# Nanobody substitutions against an orphan protein from Gammaproteobacteria

The target was an orphan protein from Gammaproteobacteria.

Target sequence: MASDPDKLLKQHPGLTHSELQKVTSHVQREKDEWFLNTVMIEGHSVPFKFKRKKAYKSLTDARVNLTYYPEVETVAGFKVEIMHVVRIKKS

Starting nanobody sequence: EVQVVESGGGLVQPGGSLRLSCAASGFSFSDDNVFVGWYRQAPGNQHERVAIIASEEFKNYPDSVKGRFTISRDNAKNTGYLQMNSLKSEDTAVYYCATIVILSGSGLEAYWGQGTQVTVSS

Computed backbone of the complex, before any changes:
């Protein structure tokens, strides 16, 4: 059954799914048995971040489908907006 | 008809554990196009996403629960799970499961359960 209309906050899962997005850069580093990934997506001014147990091949210049949500990180004492990636896959 | 039903909530002391379940029917889970998310809402607060899973390789948590909560799912049973360990009073909330389906053309559809109460109190 779909959600009750009166449960407005529950009707919005806070996720965005975008297809055929161009990756303009991909930086990967290893930390504590995880590979930390940062991708920049054409048309977006904030970085898209995800971590995985396996190294990814570079996604630079690829088209990707991704699902993500915004989050605020603290970097060197400053709050910056990033996108947390739940799933990313070449189109 | 799509249905989502949570279970496993209850009263627990600080430091305790609970395991929530999220049973879905009316469609099949797959790693390609279905996410399971757990959300919570305490009185007077907005919903907070506390876990989301696309597959066993793709899980995310906010810092407030990282290391204490673990999301998982069993696609064969159409069921998602949230293991909650080291519970604190601030984890007290109604917990909601959402099954989230990717639609073609960059859309999402979410199917929500009715919620299960978790109360962490001495």
């Amino acid at each position: 059954m779909a959600s009750d209309p009166d449960k407005l906050l529950k009707q919005h899962p806070g996720l965005t799914h975008s297809e055929l997005q161009k990756v303009t850069s991909h930086v990967q580093r290893e930390k504590d048995e995880w590979f930390l990934n940062t991708v920049m997506i054409e048309g977006h001014s904030v970085p898209f971040k995800f971590k995985r147990k396996k190294a990814y091949k570079s996604l630079t210049d690829a088209r990707v489908n991704l699902t993500y949500y915004p989050e605020v990180e603290t970097v060197a004492g400053f709050k910056v907006e990033i996108m947390h990636v739940v799933r990313i896959k070449k189109s | 008809e799509v249905q989502v039903v949570e279970s496993g909530g209850g009263l627990v002391q600080p430091g305790g554990s609970l395991r929530l379940s999220c049973a879905a029917s009316g469609f099949s889970f797959s790693d390609d196009n279905v996410f399971v998310g757990w959300y919570r809402q305490a009185p007077g607060n907005q919903h907070e996403r506390v876990a989301i899973i696309a597959s066993e390789e793709f899980k995310n948590y906010p810092d407030s629960v990282k290391g204490r909560f673990t999301i998982s799912r069993d696609n064969a049973k159409n069921t998602g799970y949230l293991q909650m360990n080291s519970l604190k009073s601030e984890d007290t909330a109604v917990y909601y499961c959402a099954t989230i389906v990717i639609l073609s053309g960059s859309g999402l559809e979410a199917y929500w359960g009715q919620g299960t109460q978790v109360t962490v109190s001495s």

All structures and binding outcomes described here were predicted by computation, and none was measured.

## L108W

The CDR3 substitution L108W gave far lower predicted affinity than the starting sequence. Leu108 had rested against target Leu15 and His17, whereas the mutant could not be placed reliably on the target. The indole ring was probably too large for the space.

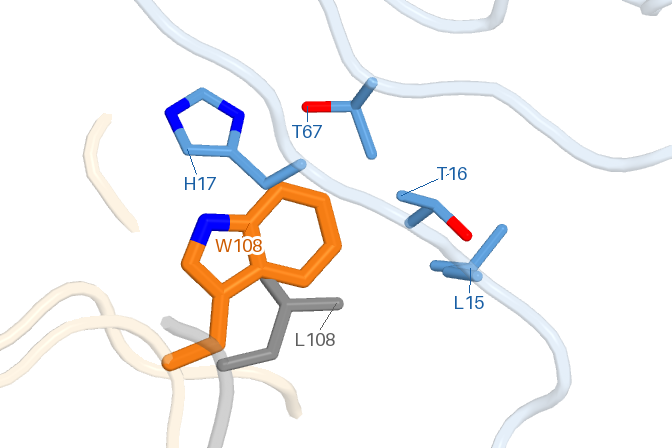
L108W overlaid on the parent pose near target Leu15 and His17, with the old side chain gray, the new one orange and target residues blue. In every panel, a dashed line is a polar contact in that particular model; some don't hold up in repeat predictions, and the text doesn't count them.

## E57Q and N60K

Together, E57Q and N60K in CDR2 were strongly disfavored by the calculation. Glu57 had only grazed target Arg52, and Asn60 had hydrogen-bonded to the backbone of target Val85. No dependable complex emerged, possibly because both substitutions made the loop more positive beside a basic stretch of the target.

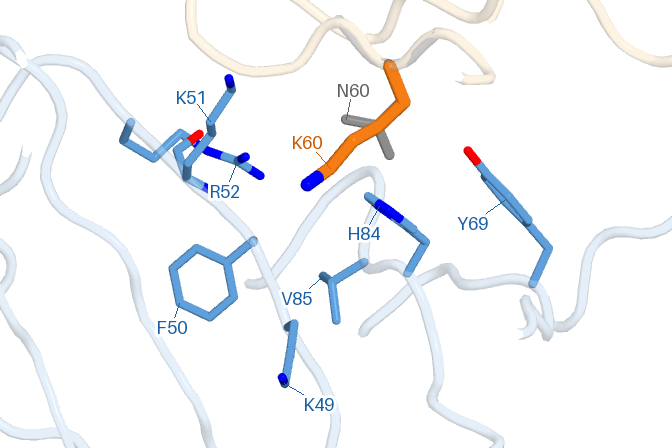
N60K overlaid on the parent pose near target Lys51, Arg52 and Val85.

## I52W, I102Y and S106T

Combining I52W in CDR2 with I102Y and S106T in CDR3 was predicted to impair binding severely. Ile52 had contacted target Leu15 and Val86, Ile102 had met target His17, and Ser106 had hydrogen-bonded to the backbone of target Glu19. The mutant had no clear binding mode, perhaps because the added aromatic rings crowded the interface.

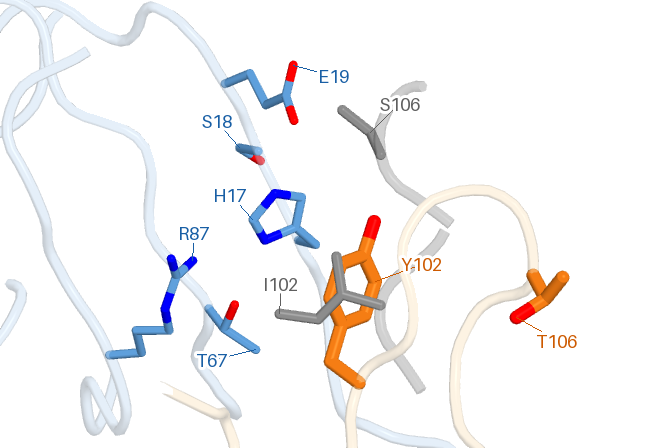
I102Y and S106T near target His17, Glu19 and Arg87.

## F58K

Predicted affinity fell sharply with F58K in CDR2. Phe58 had lain against target Arg52, and the mutant's position was uncertain. Lysine may have replaced a useful aromatic contact with repulsion between positive charges.

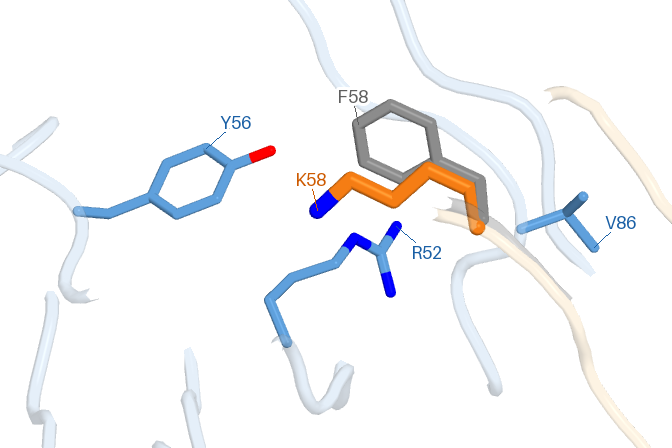
F58K overlaid on the parent pose near target Arg52, Tyr56 and Val86.

## F35L, N60R and L108P

The calculation strongly disfavored F35L, N60R and L108P, one substitution in each CDR. Phe35 had contacted target Leu15, Thr67 and Arg87, but the mutant yielded no trustworthy complex. Arginine may have disrupted the bond from Asn60 to target Val85, or proline the fit against target Leu15 and His17; the effects could not be separated.

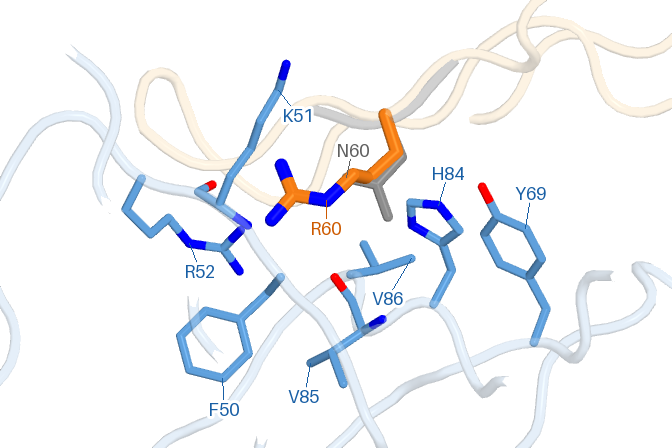
N60R overlaid on the parent pose near target Arg52, His84 and Val85.

## F35L and F58S

With F35L in CDR1 and F58S in CDR2, predicted affinity was far higher. Leu35 settled against target Val86 in place of the former phenylalanine contacts, while position 58 exchanged packing against target Arg52 for a hydrogen bond to the Val86 backbone. Binder Ala54 also reached Val86, although Asn60 lost its bond to target Val85 and Ile100 left target Leu15.

The smaller side chains may have allowed a better fit around this target strand, but neither was tested alone. The mutant became the parent sequence.

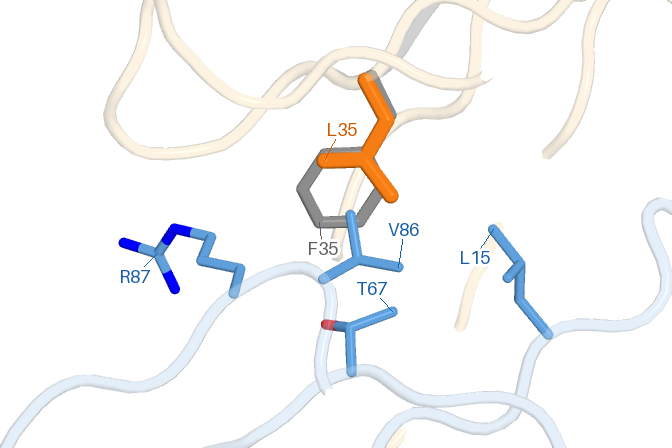
F35L near target Leu15, Thr67, Val86 and Arg87.

## S58Y

Relative to the new parent sequence, S58Y was predicted to impair binding. Tyrosine lay against target Arg52 and hydrogen-bonded to target Tyr56, but gave up the Val86 backbone bond, and binder Asn60 left target Tyr69. Gains elsewhere did not compensate, suggesting that a small side chain bonding to the strand suited this position better than a ring.

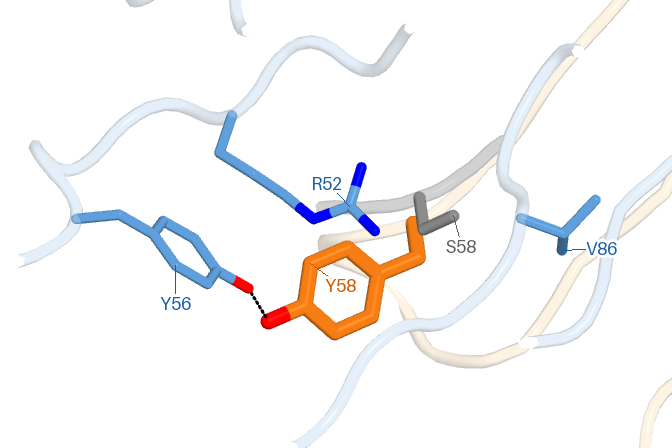
S58Y near target Arg52, Tyr56 and Val86.

## I52L

I52L left predicted affinity essentially unchanged and was not retained. Leucine kept the contact with target Val86 and added target Leu15, which binder Ile100 also regained. Either aliphatic isomer appeared to fit, and the extra contacts brought no evident benefit.

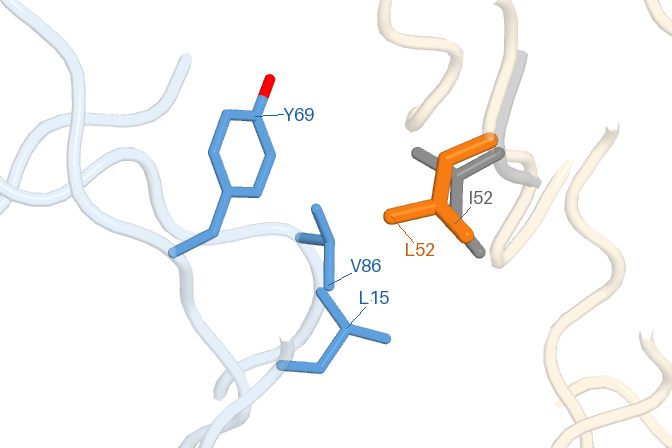
I52L near target Leu15, Tyr69 and Val86.

## G105K, S106H and A110Y

The CDR3 mutant carrying G105K, S106H and A110Y had much lower predicted affinity. Positions 105 and 106 both lost their hydrogen bonds to target Glu19, and Tyr110 met target Leu9 where alanine had met Pro13. Binder framework residues Tyr39 and Arg49 also lost their bonds to the Pro13 backbone, so the added bulk may have shifted the interface beyond the loop itself.

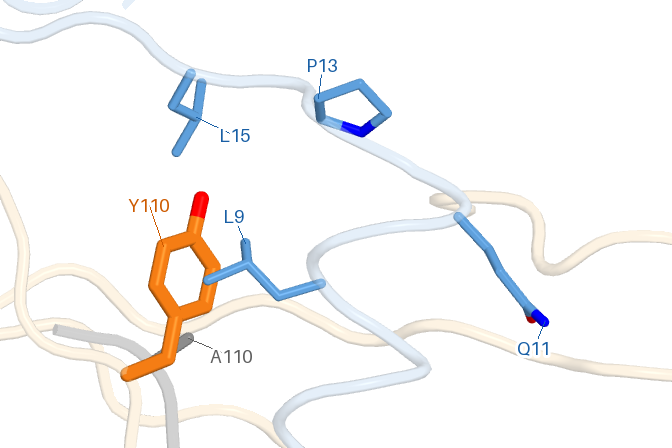
A110Y near target Leu9, Gln11 and Pro13.

## I102R, G105R and G107P

I102R, G105R and G107P in CDR3 were heavily disfavored by the calculation. Arg102 did not maintain the isoleucine's packing against target His17, and Pro107 lost glycine's marginal contact there. The hydrogen bonds from binder positions 105 and 106 to target Glu19 also disappeared, consistent with the loop loosening from this strand.

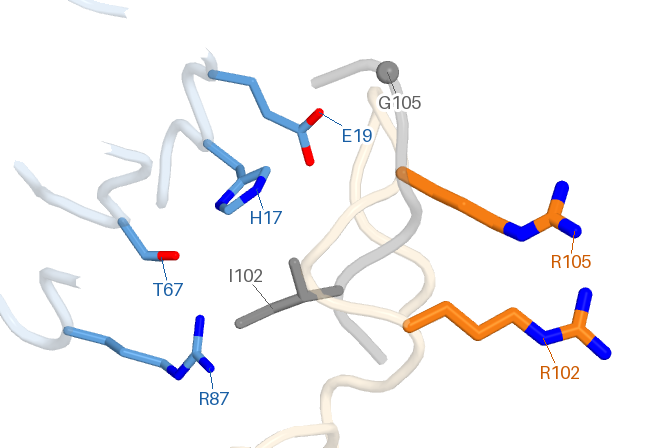
I102R and G105R near target His17, Glu19 and Arg87.

## S106T

On its own, S106T was neutral in the calculation, and the parent sequence was kept. Threonine lost serine's bond to the target Glu19 backbone and only brushed target His17. That bond therefore seemed dispensable by itself.

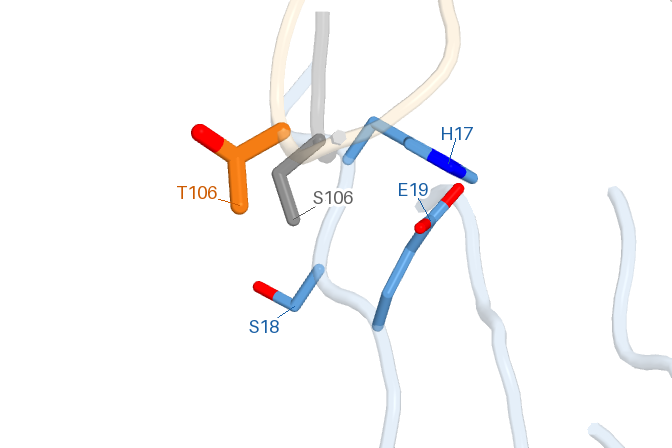
S106T near target His17, Ser18 and Glu19.

## D31Y

Predicted affinity was about the same with D31Y in CDR1, which was not carried forward. Both side chains made only glancing contact with target Arg87. Neighboring binder Asp32 lost a salt bridge to target Lys89 without apparent net cost.

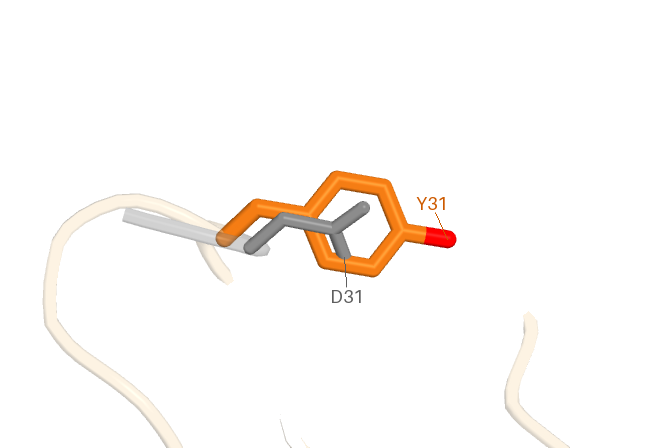
D31Y, with no target residue close enough to be drawn.

## L108G

L108G was predicted to weaken binding greatly. Leu108 had covered target Leu15, Thr16 and His17, and without its side chain no reliable complex was obtained. Taken with the tryptophan mutant, this suggested a need for a medium-sized hydrophobic residue, although glycine may also have made the loop too flexible.

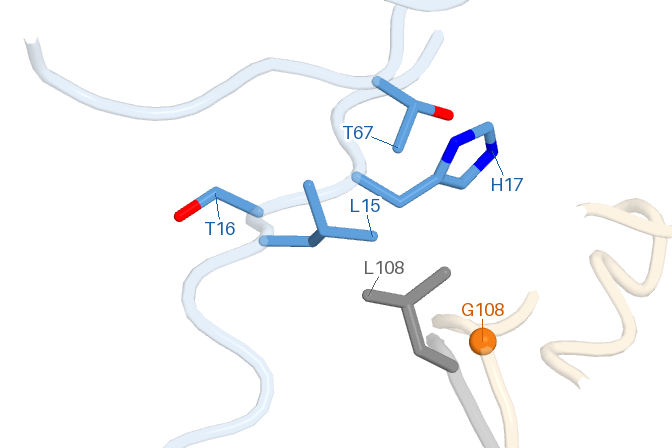
L108G near target Leu15, Thr16 and His17.

## A54V, S58N and N60H

The calculation favored the CDR2 combination of A54V, S58N and N60H. Val54 extended alanine's packing from target Val86 to Arg87, and Asn58 preserved the bond to the Val86 backbone. His60 traded asparagine's contact with target Tyr69 for a hydrogen bond to target His84 and packing against Val86.

Binder Leu35 and Ile52 lost contact with Val86, and Arg49 lost its bond to target Pro13. The new contacts along the strand apparently outweighed these losses, though no single substitution could be credited. This mutant became the parent sequence.

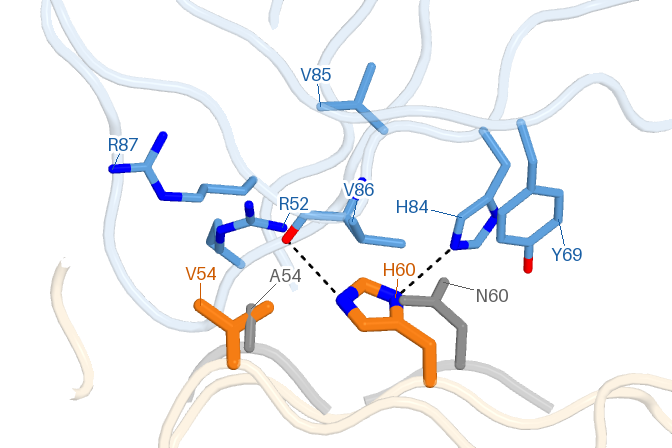
N60H and A54V near target His84, Val86 and Arg87.

## G107R

G107R in CDR3 was predicted to improve binding and joined the parent sequence. Like glycine, arginine scarcely reached target His17, so its own contacts did not explain the gain. Binder Ile102 added packing against target Thr67, and the Ser106 backbone gained a bond to target Glu19, suggesting an indirect effect on loop shape.

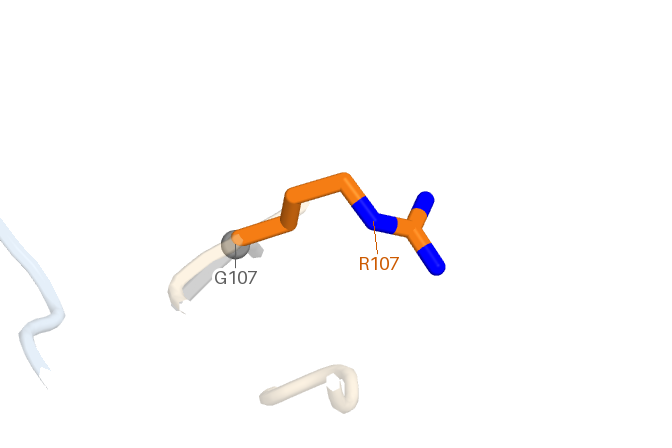
G107R, with no target residue near enough to be shown.

## K59T

K59T in CDR2 made no appreciable difference to predicted affinity and was not kept. Neither lysine nor threonine contacted the target persistently, which probably explained the tolerance.

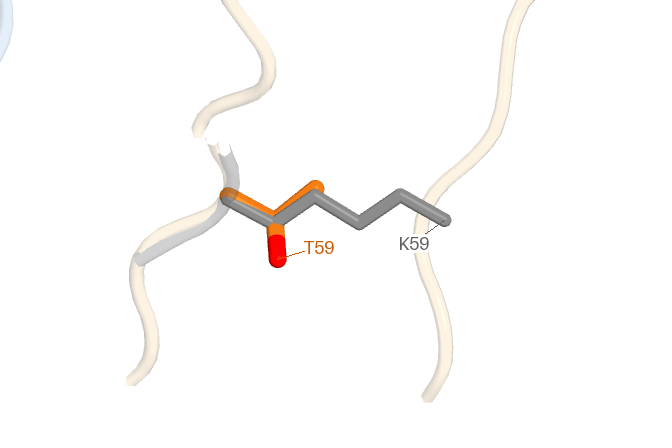
K59T, with no target residue within drawing range.

## I100Y

Predicted affinity was lower with I100Y in CDR3. Isoleucine had spanned target Pro13 and Leu15, whereas tyrosine retained only Leu15. Binder Tyr39 lost both its packing and its hydrogen bond at Pro13 and met target Gly14 instead, while Ile102 left target Thr67. The larger ring seemed to disturb the residues gathered around the proline.

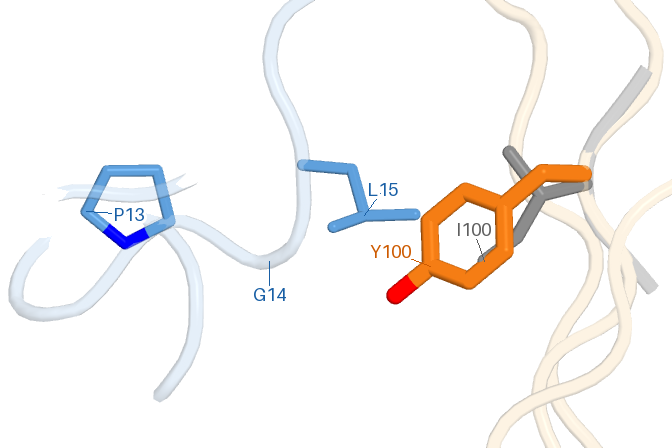
I100Y near target Pro13, Gly14 and Leu15.

## R107K

The calculation placed R107K level with the parent sequence, so arginine stayed. Lysine likewise made only slight contact with target His17. The advantage over glycine thus appeared not to require the guanidinium group, and could have reflected positive charge or a less flexible backbone.

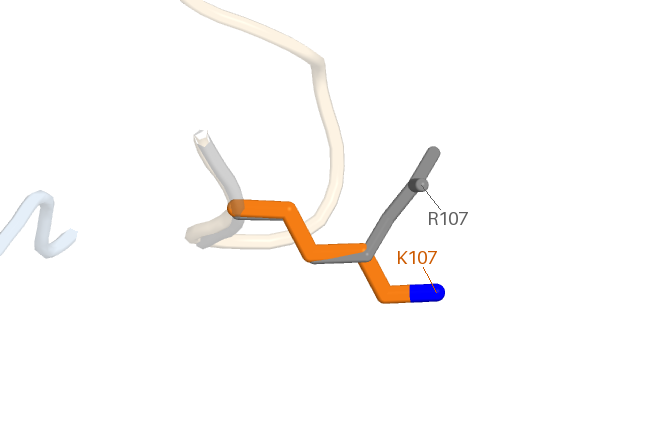
R107K, with no target residue close enough to appear.

## I102Q

I102Q lowered predicted affinity drastically. Ile102 had nestled among target His17, Thr67 and Arg87, and the mutant had no well-defined placement. Although those target residues are polar, their ring faces and carbon segments offer a packing surface that probably suited isoleucine better than an amide.

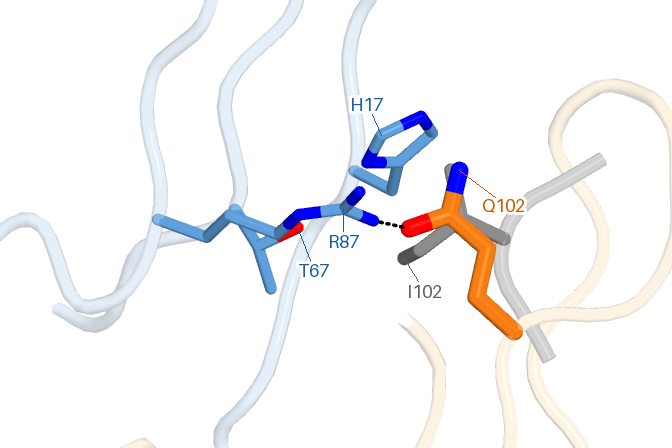
I102Q near target His17, Thr67 and Arg87.

## Final sequence and interface preferences

The best design carried F35L, A54V, F58N, N60H and G107R. Its predicted affinity was far higher than that of the start, and its interface was modelled with confidence.

Final nanobody sequence: EVQVVESGGGLVQPGGSLRLSCAASGFSFSDDNVLVGWYRQAPGNQHERVAIIVSEENKHYPDSVKGRFTISRDNAKNTGYLQMNSLKSEDTAVYYCATIVILSGSRLEAYWGQGTQVTVSS

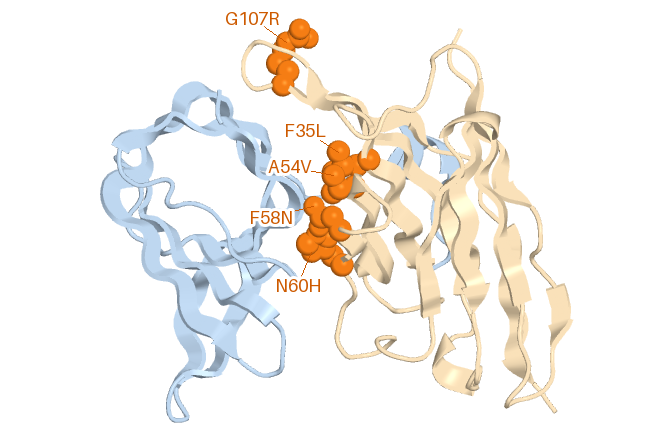
The final complex, with the target pale blue, the binder pale orange and side chains that differ from the start as orange spheres.

The predictions favored aliphatic CDR3 side chains of moderate size: Ile100 against target Pro13 and Leu15, Ile102 against target His17, Thr67 and Arg87, and Leu108 against target Pro13, Leu15 and His17. Binder Tyr39, Ala110 and Trp112 completed the packing around Pro13. Binder Gly105 and Ser106 hydrogen-bonded to target Glu19, and arginine or lysine was preferred to glycine at position 107.

Along the target strand from His84 to Arg87, the favored combination was a compact hydrophobic Val54, a small polar serine or asparagine at position 58 bonding to the target Val86 backbone, and His60 bonding to target His84. Binder positions 31, 52, 59 and 106 tolerated the single substitutions tried.

The predictions argued against aromatic bulk at binder positions 100 and 108, glycine at 108, polar replacements at 102, and lysine or tyrosine at 58. Lysine or arginine at 60 or 105 was also disfavored, although only ever tested alongside other substitutions.